# Shaping a minibinder for an AsnC family transcriptional regulator

The target is an AsnC family transcriptional regulator from the Terrabacteria group, possibly a single domain of it.

Target sequence: MASWTFLTNHAHVLLCVAHDPGIRHRDLAERVGITERAAQRIVTDLVDAGYLKREKVGRRNRYQLDPTLPLRHPLERDHAIGEILAVLQDKPGEE

Starting binder: SKEIERVLEANRALYREVFKAKTTRSKLKLIAAMFLNAIEFGIYVDKEGPAKHAAEIAEMDAMMSEMSILFSALKKQNAKEEAEEAEHHH

Every structure and binding outcome here is a computer prediction, and none has been measured.

## 1. What do Arg25→Asn and Asn37→Tyr do to the starting binder?

The pair is computed to be unfavorable, so the starting design remains the current lead. Asn37, on the binder's second helix, hydrogen-bonds to the target's Thr8 side chain and the backbone of Phe6 and Thr8. Tyrosine keeps the bond to Phe6 but loses those to Thr8, perhaps because its ring is too bulky. Position 25 hardly engages the target either way.

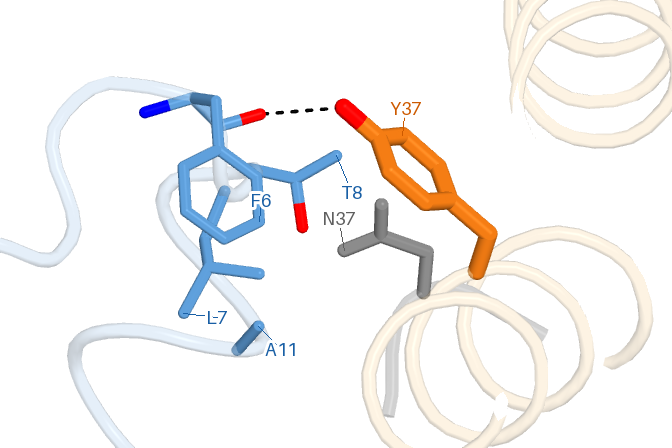
Asn37→Tyr beside target Phe6, Leu7 and Thr8, with the old side chain gray, the new one orange and target residues blue. Only one of the repeated predictions is pictured each time, with dashes for its possible hydrogen bonds; a bond that most other predictions lack is treated as absent in the text.

## 2. How does the binder take Phe35→Tyr and Gly42→Trp?

These swaps are computed to be favorable and enter the current lead. Both lie on helix 2. Tyr35 keeps phenylalanine's contacts with the target's Leu71, Glu76 and Ile84, though not His79. Trp42 reaches the target's His73, where glycine had no side chain to offer. The added aromatic surface may help, but the two effects cannot be separated.

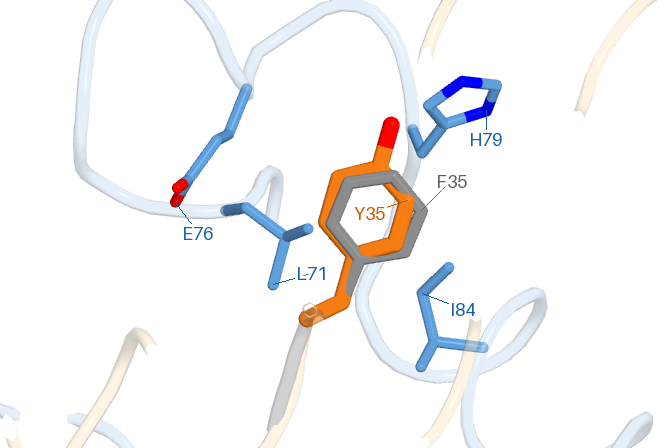
Phe35→Tyr among target Leu71, Glu76, His79 and Ile84.

## 3. What follows from Leu36→Trp and Trp42→Lys?

The result is computed to be strongly unfavorable, and the binder can no longer be placed reliably on the target. Leu36 had nestled among the target's nonpolar Ala11, Ile84, Leu85 and Leu88, where tryptophan may not fit. Lysine also removes the ring that met the target's His73, so either swap could be responsible.

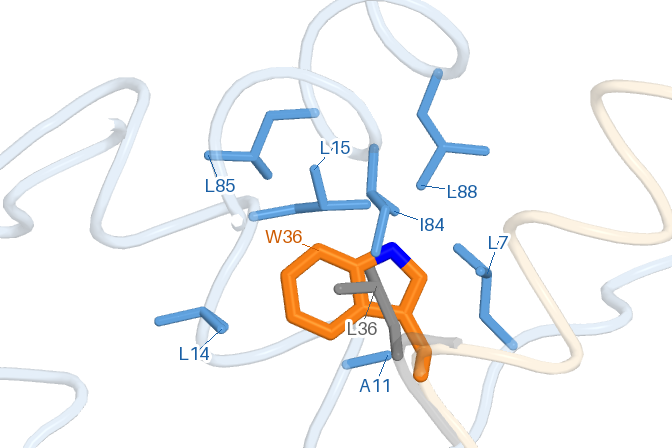
Leu36→Trp near target Ala11, Ile84, Leu85 and Leu88.

## 4. Where do Tyr35→Phe and Glu40→Asp leave the design?

Together they are computed to be unfavorable. Phe35 regains the target's His79, and Asp40 hydrogen-bonds to the target's Thr8 and His10, whereas glutamate bonded only to Thr8. The contacts do not explain the setback, a reminder that extra contacts need not improve a design.

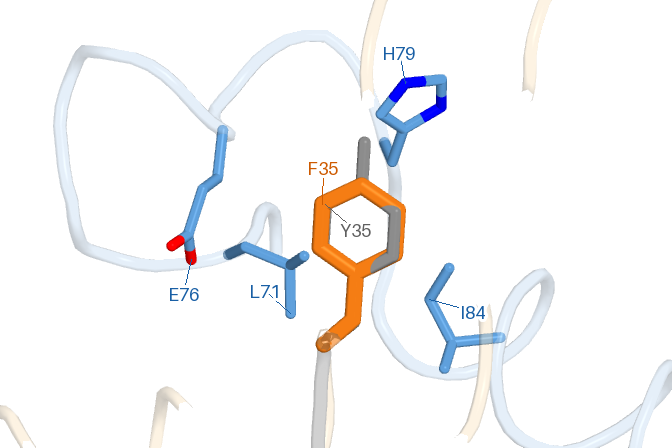
Tyr35→Phe among target Leu71, Glu76, His79 and Ile84.

## 5. What happens with Val7→Asn and Ile43→Asn?

This trial is computed to be unfavorable. Ile43, on helix 2, rests against the target's Asp45 and Ala49; asparagine gains a hydrogen bond to Asp45 but lets go of Ala49. On helix 1, Asn7 only grazes the target's Thr8, which valine touched. An exposed hydrogen bond competes with water and may not repay the lost nonpolar contact.

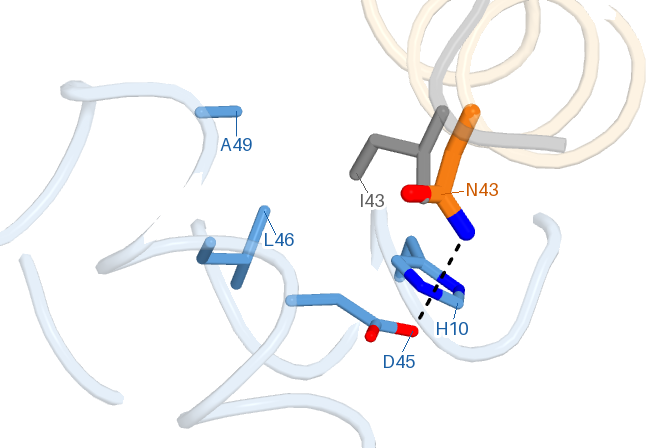
Ile43→Asn near target Asp45 and Ala49.

## 6. How do Glu17→Leu and Phe71→Val fare?

They are computed to be strongly unfavorable. Phe71, on the binder's third helix, spans the target's His79, Ile84 and Val87, while the short valine just brushes His79. Leu17 meets the target's Phe6 as glutamate did, so the missing ring is the likelier cause.

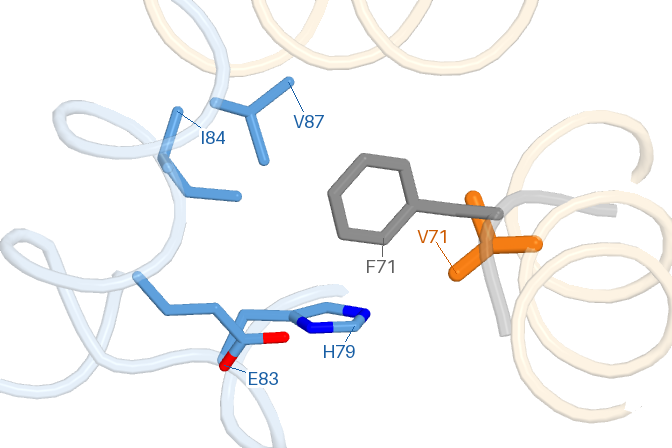
Phe71→Val near target His79, Ile84 and Val87.

## 7. What comes of Val7→Ser and Tyr44→Asn?

The combination is computed to be favorable, and the current lead takes both swaps. Ser7 scarcely reaches the target's Thr8, and Asn44 gives up tyrosine's contact with the target's His10. Elsewhere, the binder's Tyr35 gains a hydrogen bond to target His79, and its Glu40 gains one to the backbone of target Asn9. Smaller side chains may let helix 2 settle better.

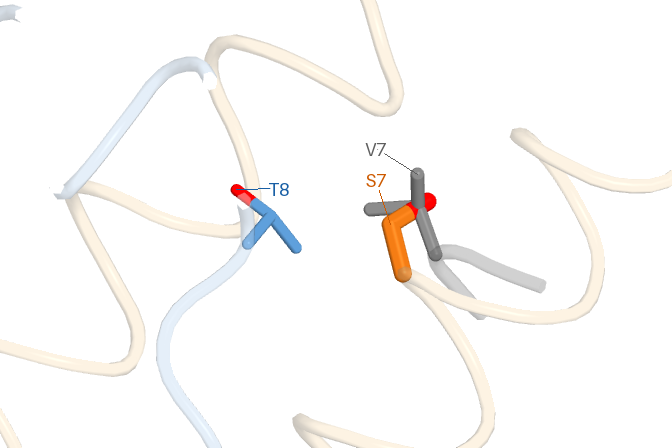
Val7→Ser beside target Thr8.

## 8. What is the effect of Lys29→Leu and Met64→Phe?

The effect is computed to be unfavorable. Leu29, on helix 2, sits more firmly against the target's Val87 and Leu88 than lysine did, and Phe64, on helix 3, firms up a faint contact with the target's Glu76. These gains leave the outcome unexplained, though losing a positive charge near the target's Asp90 could matter.

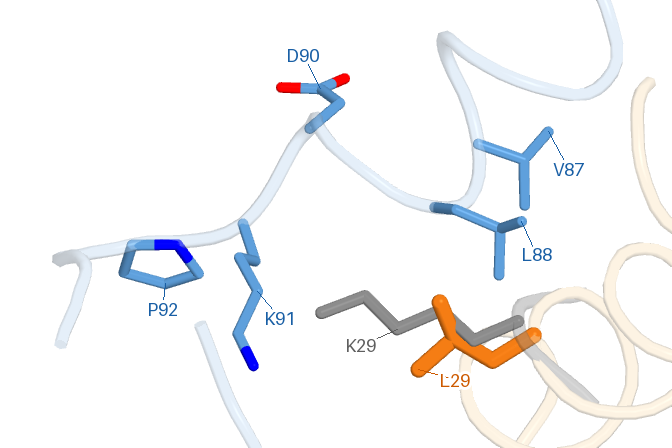
Lys29→Leu near target Val87, Leu88 and Asp90.

## 9. How does the interface respond to Glu40→Thr and Ile43→Phe?

The swaps are computed to be strongly unfavorable. Glu40 hydrogen-bonds to the target's Thr8 and His10 and the backbone of Asn9 and His10. Of these bonds, the shorter, uncharged threonine keeps only the one to Thr8. Phe43 loses the target's Ala49, and the binder's Asn37 loses its bond to the Thr8 side chain, so the damage may be shared.

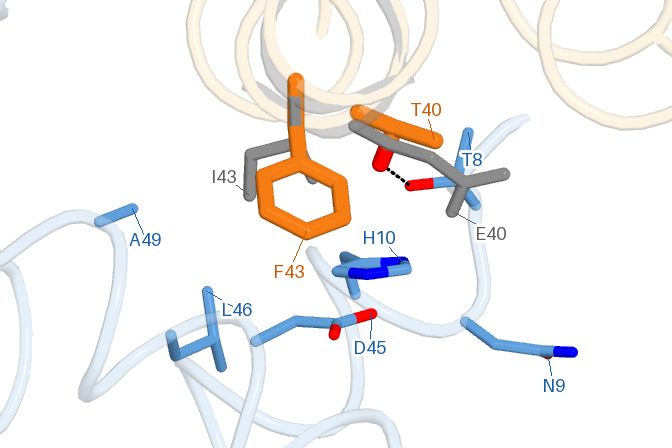
Glu40→Thr and Ile43→Phe near target Thr8, Asn9, His10, Asp45 and Ala49.

## 10. What about Thr23→Ser and Tyr35→His?

This pair is computed to be unfavorable. Position 23 lies in a binder loop, clear of the target before and after. His35 still meets the target's Leu71, Glu76 and Ile84 but neither touches nor bonds to His79, suggesting that tyrosine's longer reach is useful.

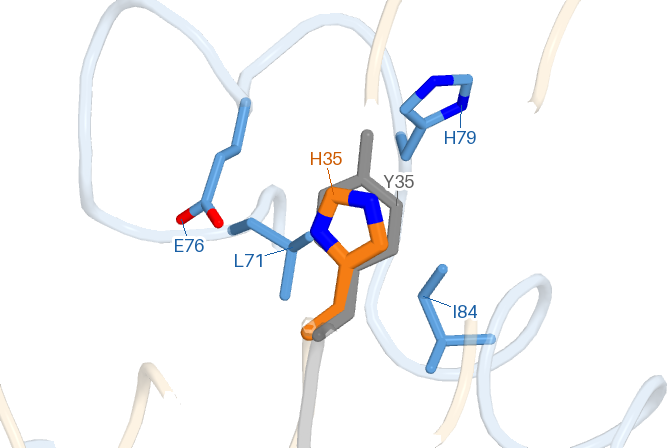
Tyr35→His among target Leu71, Glu76, His79 and Ile84.

## 11. What do Arg25→Glu and Lys29→Trp bring?

They bring a change that is computed to be unfavorable. Reversing the charge at position 25 removes a salt bridge to the target's Glu94. Trp29 leans on the target's Leu88 and Lys91 and bonds to the Leu88 backbone, but it too removes a positive charge, which probably suits the target's acidic tail poorly.

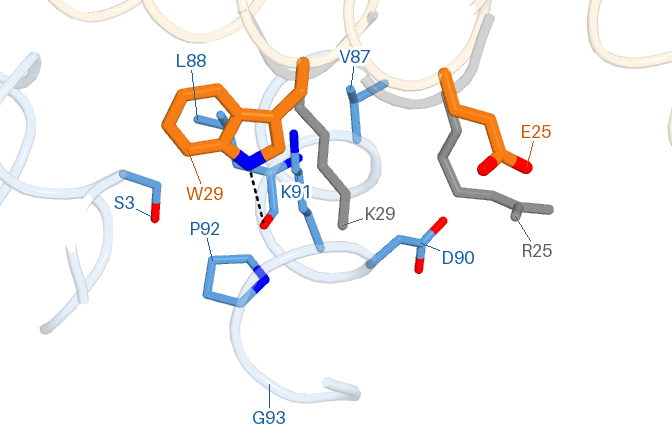
Lys29→Trp and Arg25→Glu near target Leu88, Asp90 and Lys91.

## 12. How do Leu14→Phe and Asn37→Gln play out?

The outcome is computed to be strongly unfavorable. On helix 1, Phe14 only skims the target's Phe6, which leucine held. Gln37 keeps a bond to the target's Thr8 backbone but loses those to the Thr8 side chain and the Phe6 backbone. The same amide on a longer stalk seems to fit less well, although both swaps loosen this patch.

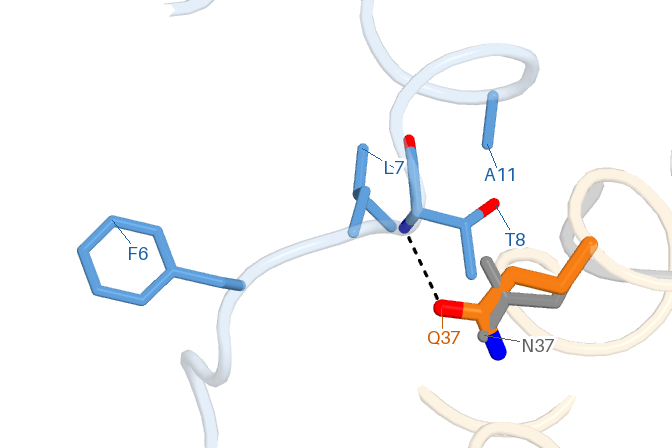
Asn37→Gln beside target Phe6, Leu7 and Thr8.

## 13. What results from Arg6→Gln and Asp61→Glu?

The pair is computed to be roughly neutral and is not carried forward. Binder position 6 stays off the target. On helix 3, Glu61 preserves aspartate's hydrogen bond to the target's His73 and its contact with Leu75, so either acid appears to serve.

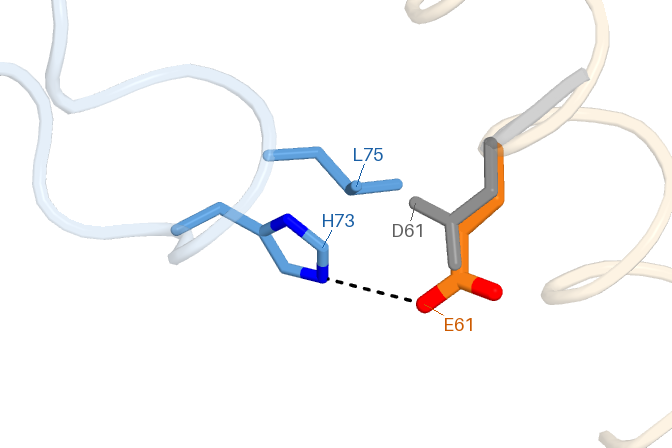
Asp61→Glu beside target His73 and Leu75.

## 14. Where do Leu14→Val and Met64→Gln take the binder?

These swaps are computed to be unfavorable. Val14 still touches the target's Phe6, and Gln64 adds a hydrogen bond to the target's Glu76. However, the binder's Tyr35 loses target His79 and its Asn37 loses the bond to the target's Thr8 side chain. The new bond may come at the expense of more useful ones.

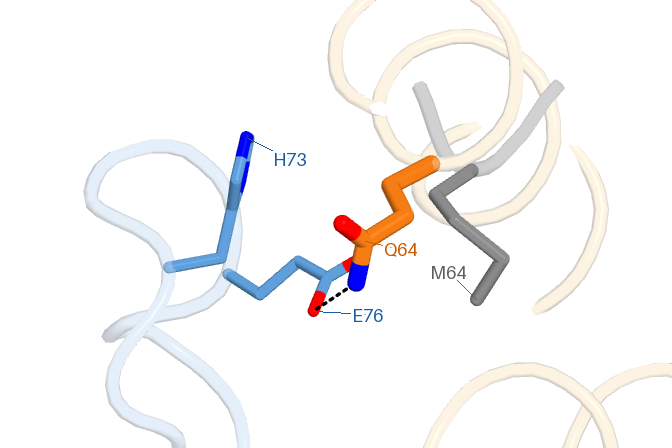
Met64→Gln near target His73 and Glu76.

## 15. What happens under Lys29→Arg and Leu30→Ala?

Computed to be favorable, both swaps join the current lead. Where lysine made only glancing contact, Arg29 lies against the target's Val87 and Leu88, hydrogen-bonds to their backbone and forms a salt bridge with Asp90. Its broad guanidinium group can serve several oxygens at once. Position 30 stays off the target, so arginine is the likelier contributor, though it is not tested alone.

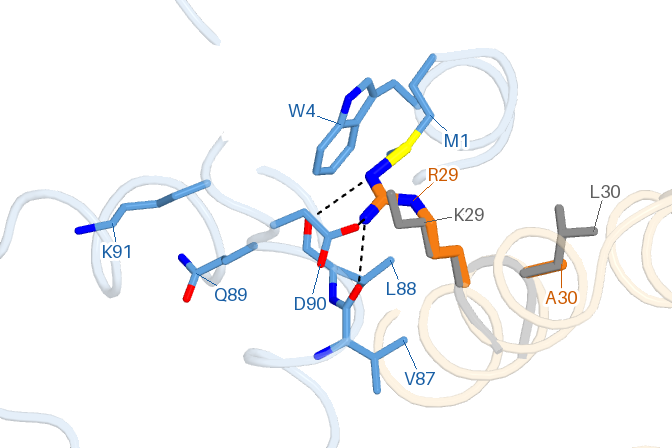
Lys29→Arg and Leu30→Ala near target Val87, Leu88 and Asp90.

## 16. How does the design handle Arg25→Ala and Asn37→Gln?

This combination is computed to be strongly unfavorable. Gln37 keeps the bonds to the target's Phe6 and Thr8 backbone this time but again misses the bond to the Thr8 side chain. Ala25 drops a faint contact with the target's Asp90, and the binder's Arg29 loses its bonds to the target backbone. Two large setbacks cast suspicion on glutamine without isolating it.

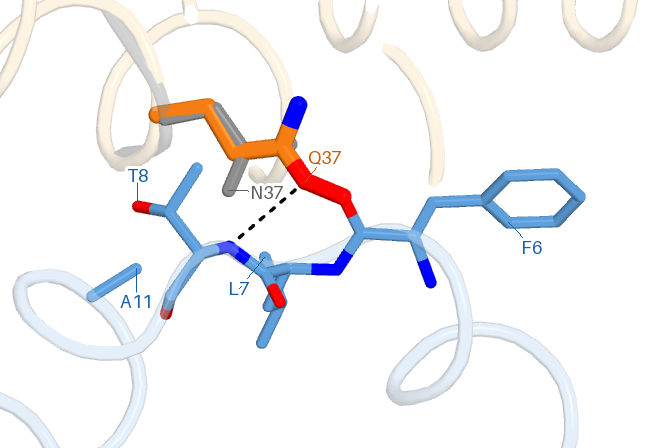
Asn37→Gln beside target Phe6, Leu7 and Thr8.

## 17. What do Ile39→Phe and Phe71→Leu change?

Their joint effect is computed to be strongly unfavorable. On helix 2, Phe39 extends isoleucine's contact with the target's Tyr51 to Leu14, Leu71 and Ile81. Yet the binder's Leu71 keeps only target His79, abandoning Ile84 and Val87, and its Tyr35 loses His79. Any benefit at position 39 appears to be outweighed.

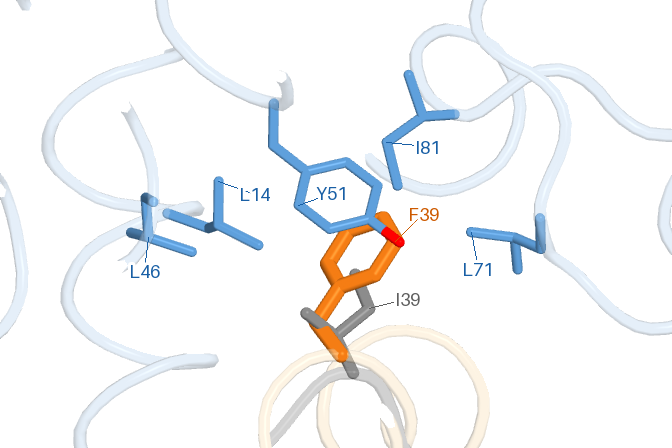
Ile39→Phe among target Leu14, Tyr51, Leu71 and Ile81.

## 18. What comes of Trp42→Tyr and Phe71→Leu?

The pair is computed to be strongly unfavorable. Tyr42 still meets the target's His73 but lacks tryptophan's hydrogen bond to Glu76. The binder's Leu71 again falls short of the target's Ile84 and Val87. Every trial that shrinks Phe71 fares badly, suggesting that this patch needs the ring's breadth.

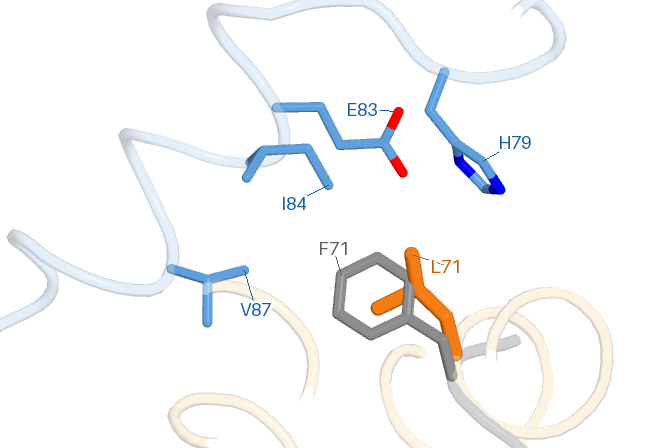
Phe71→Leu near target His79, Ile84 and Val87.

## 19. How do Arg29→Glu and Tyr35→Val turn out?

They are computed to be strongly unfavorable. Glu29 forfeits the bonds to the target's Val87 and Leu88 backbone and the salt bridge to Asp90, which its charge should repel. Val35 keeps the target's Leu71 and Ile84 and picks up Leu75, but loses Glu76 and His79. Both swaps plausibly contribute.

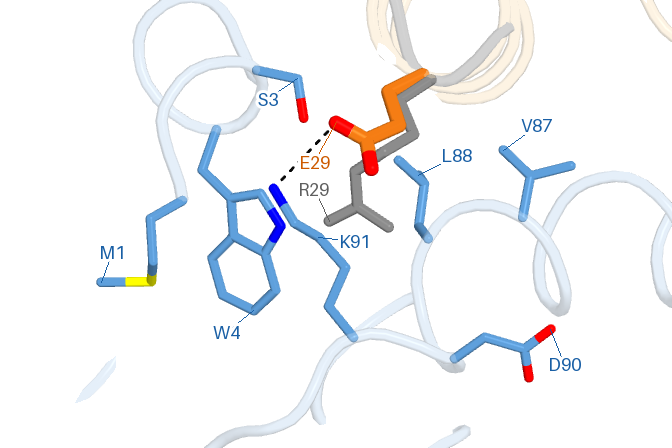
Arg29→Glu near target Val87, Leu88 and Asp90.

## What does this target want from a binder?

The best design comes from trial 15 and carries Val7→Ser, Lys29→Arg, Leu30→Ala, Phe35→Tyr, Gly42→Trp and Tyr44→Asn. It is computed to be far more favorable than the start, with a confidently predicted interface.

Final binder: SKEIERSLEANRALYREVFKAKTTRSKLRAIAAMYLNAIEFWINVDKEGPAKHAAEIAEMDAMMSEMSILFSALKKQNAKEEAEEAEHHH

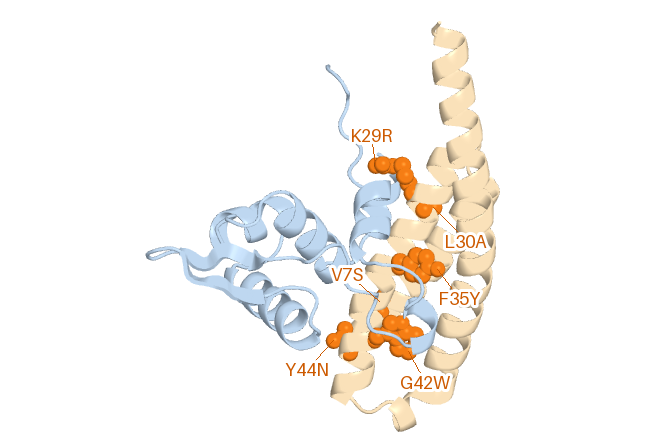
The whole final complex, with the target pale blue, the binder pale orange and side chains that differ from the start as orange spheres.

Because the swaps come in pairs, individual preferences are inferences. The predictions favor a nonpolar center, with the binder's Leu36 against the target's Ala11, Leu15, Ile84, Leu85 and Leu88, and its Phe71 across target His79, Ile84 and Val87. Beside these they favor aromatics that also hydrogen-bond: Tyr35 to target His79, and Trp42 to target Glu76 while resting on His73. Aliphatic Leu14 and Ile43 cover the target's Phe6 and Ala49, respectively.

For polar contacts, the predictions favor exact reach: a short amide at binder position 37 and glutamate at 40 for the target's Phe6 to His10 stretch, and arginine at 29 for its Val87 and Leu88 backbone and Asp90. Either acid suits binder position 61, facing target His73.

The predictions argue against extra bulk at binder positions 36 and 37, smaller side chains at 35, 40 and 71, and removing positive charge near the target's acidic tail. They also caution against any new contact that costs these established ones.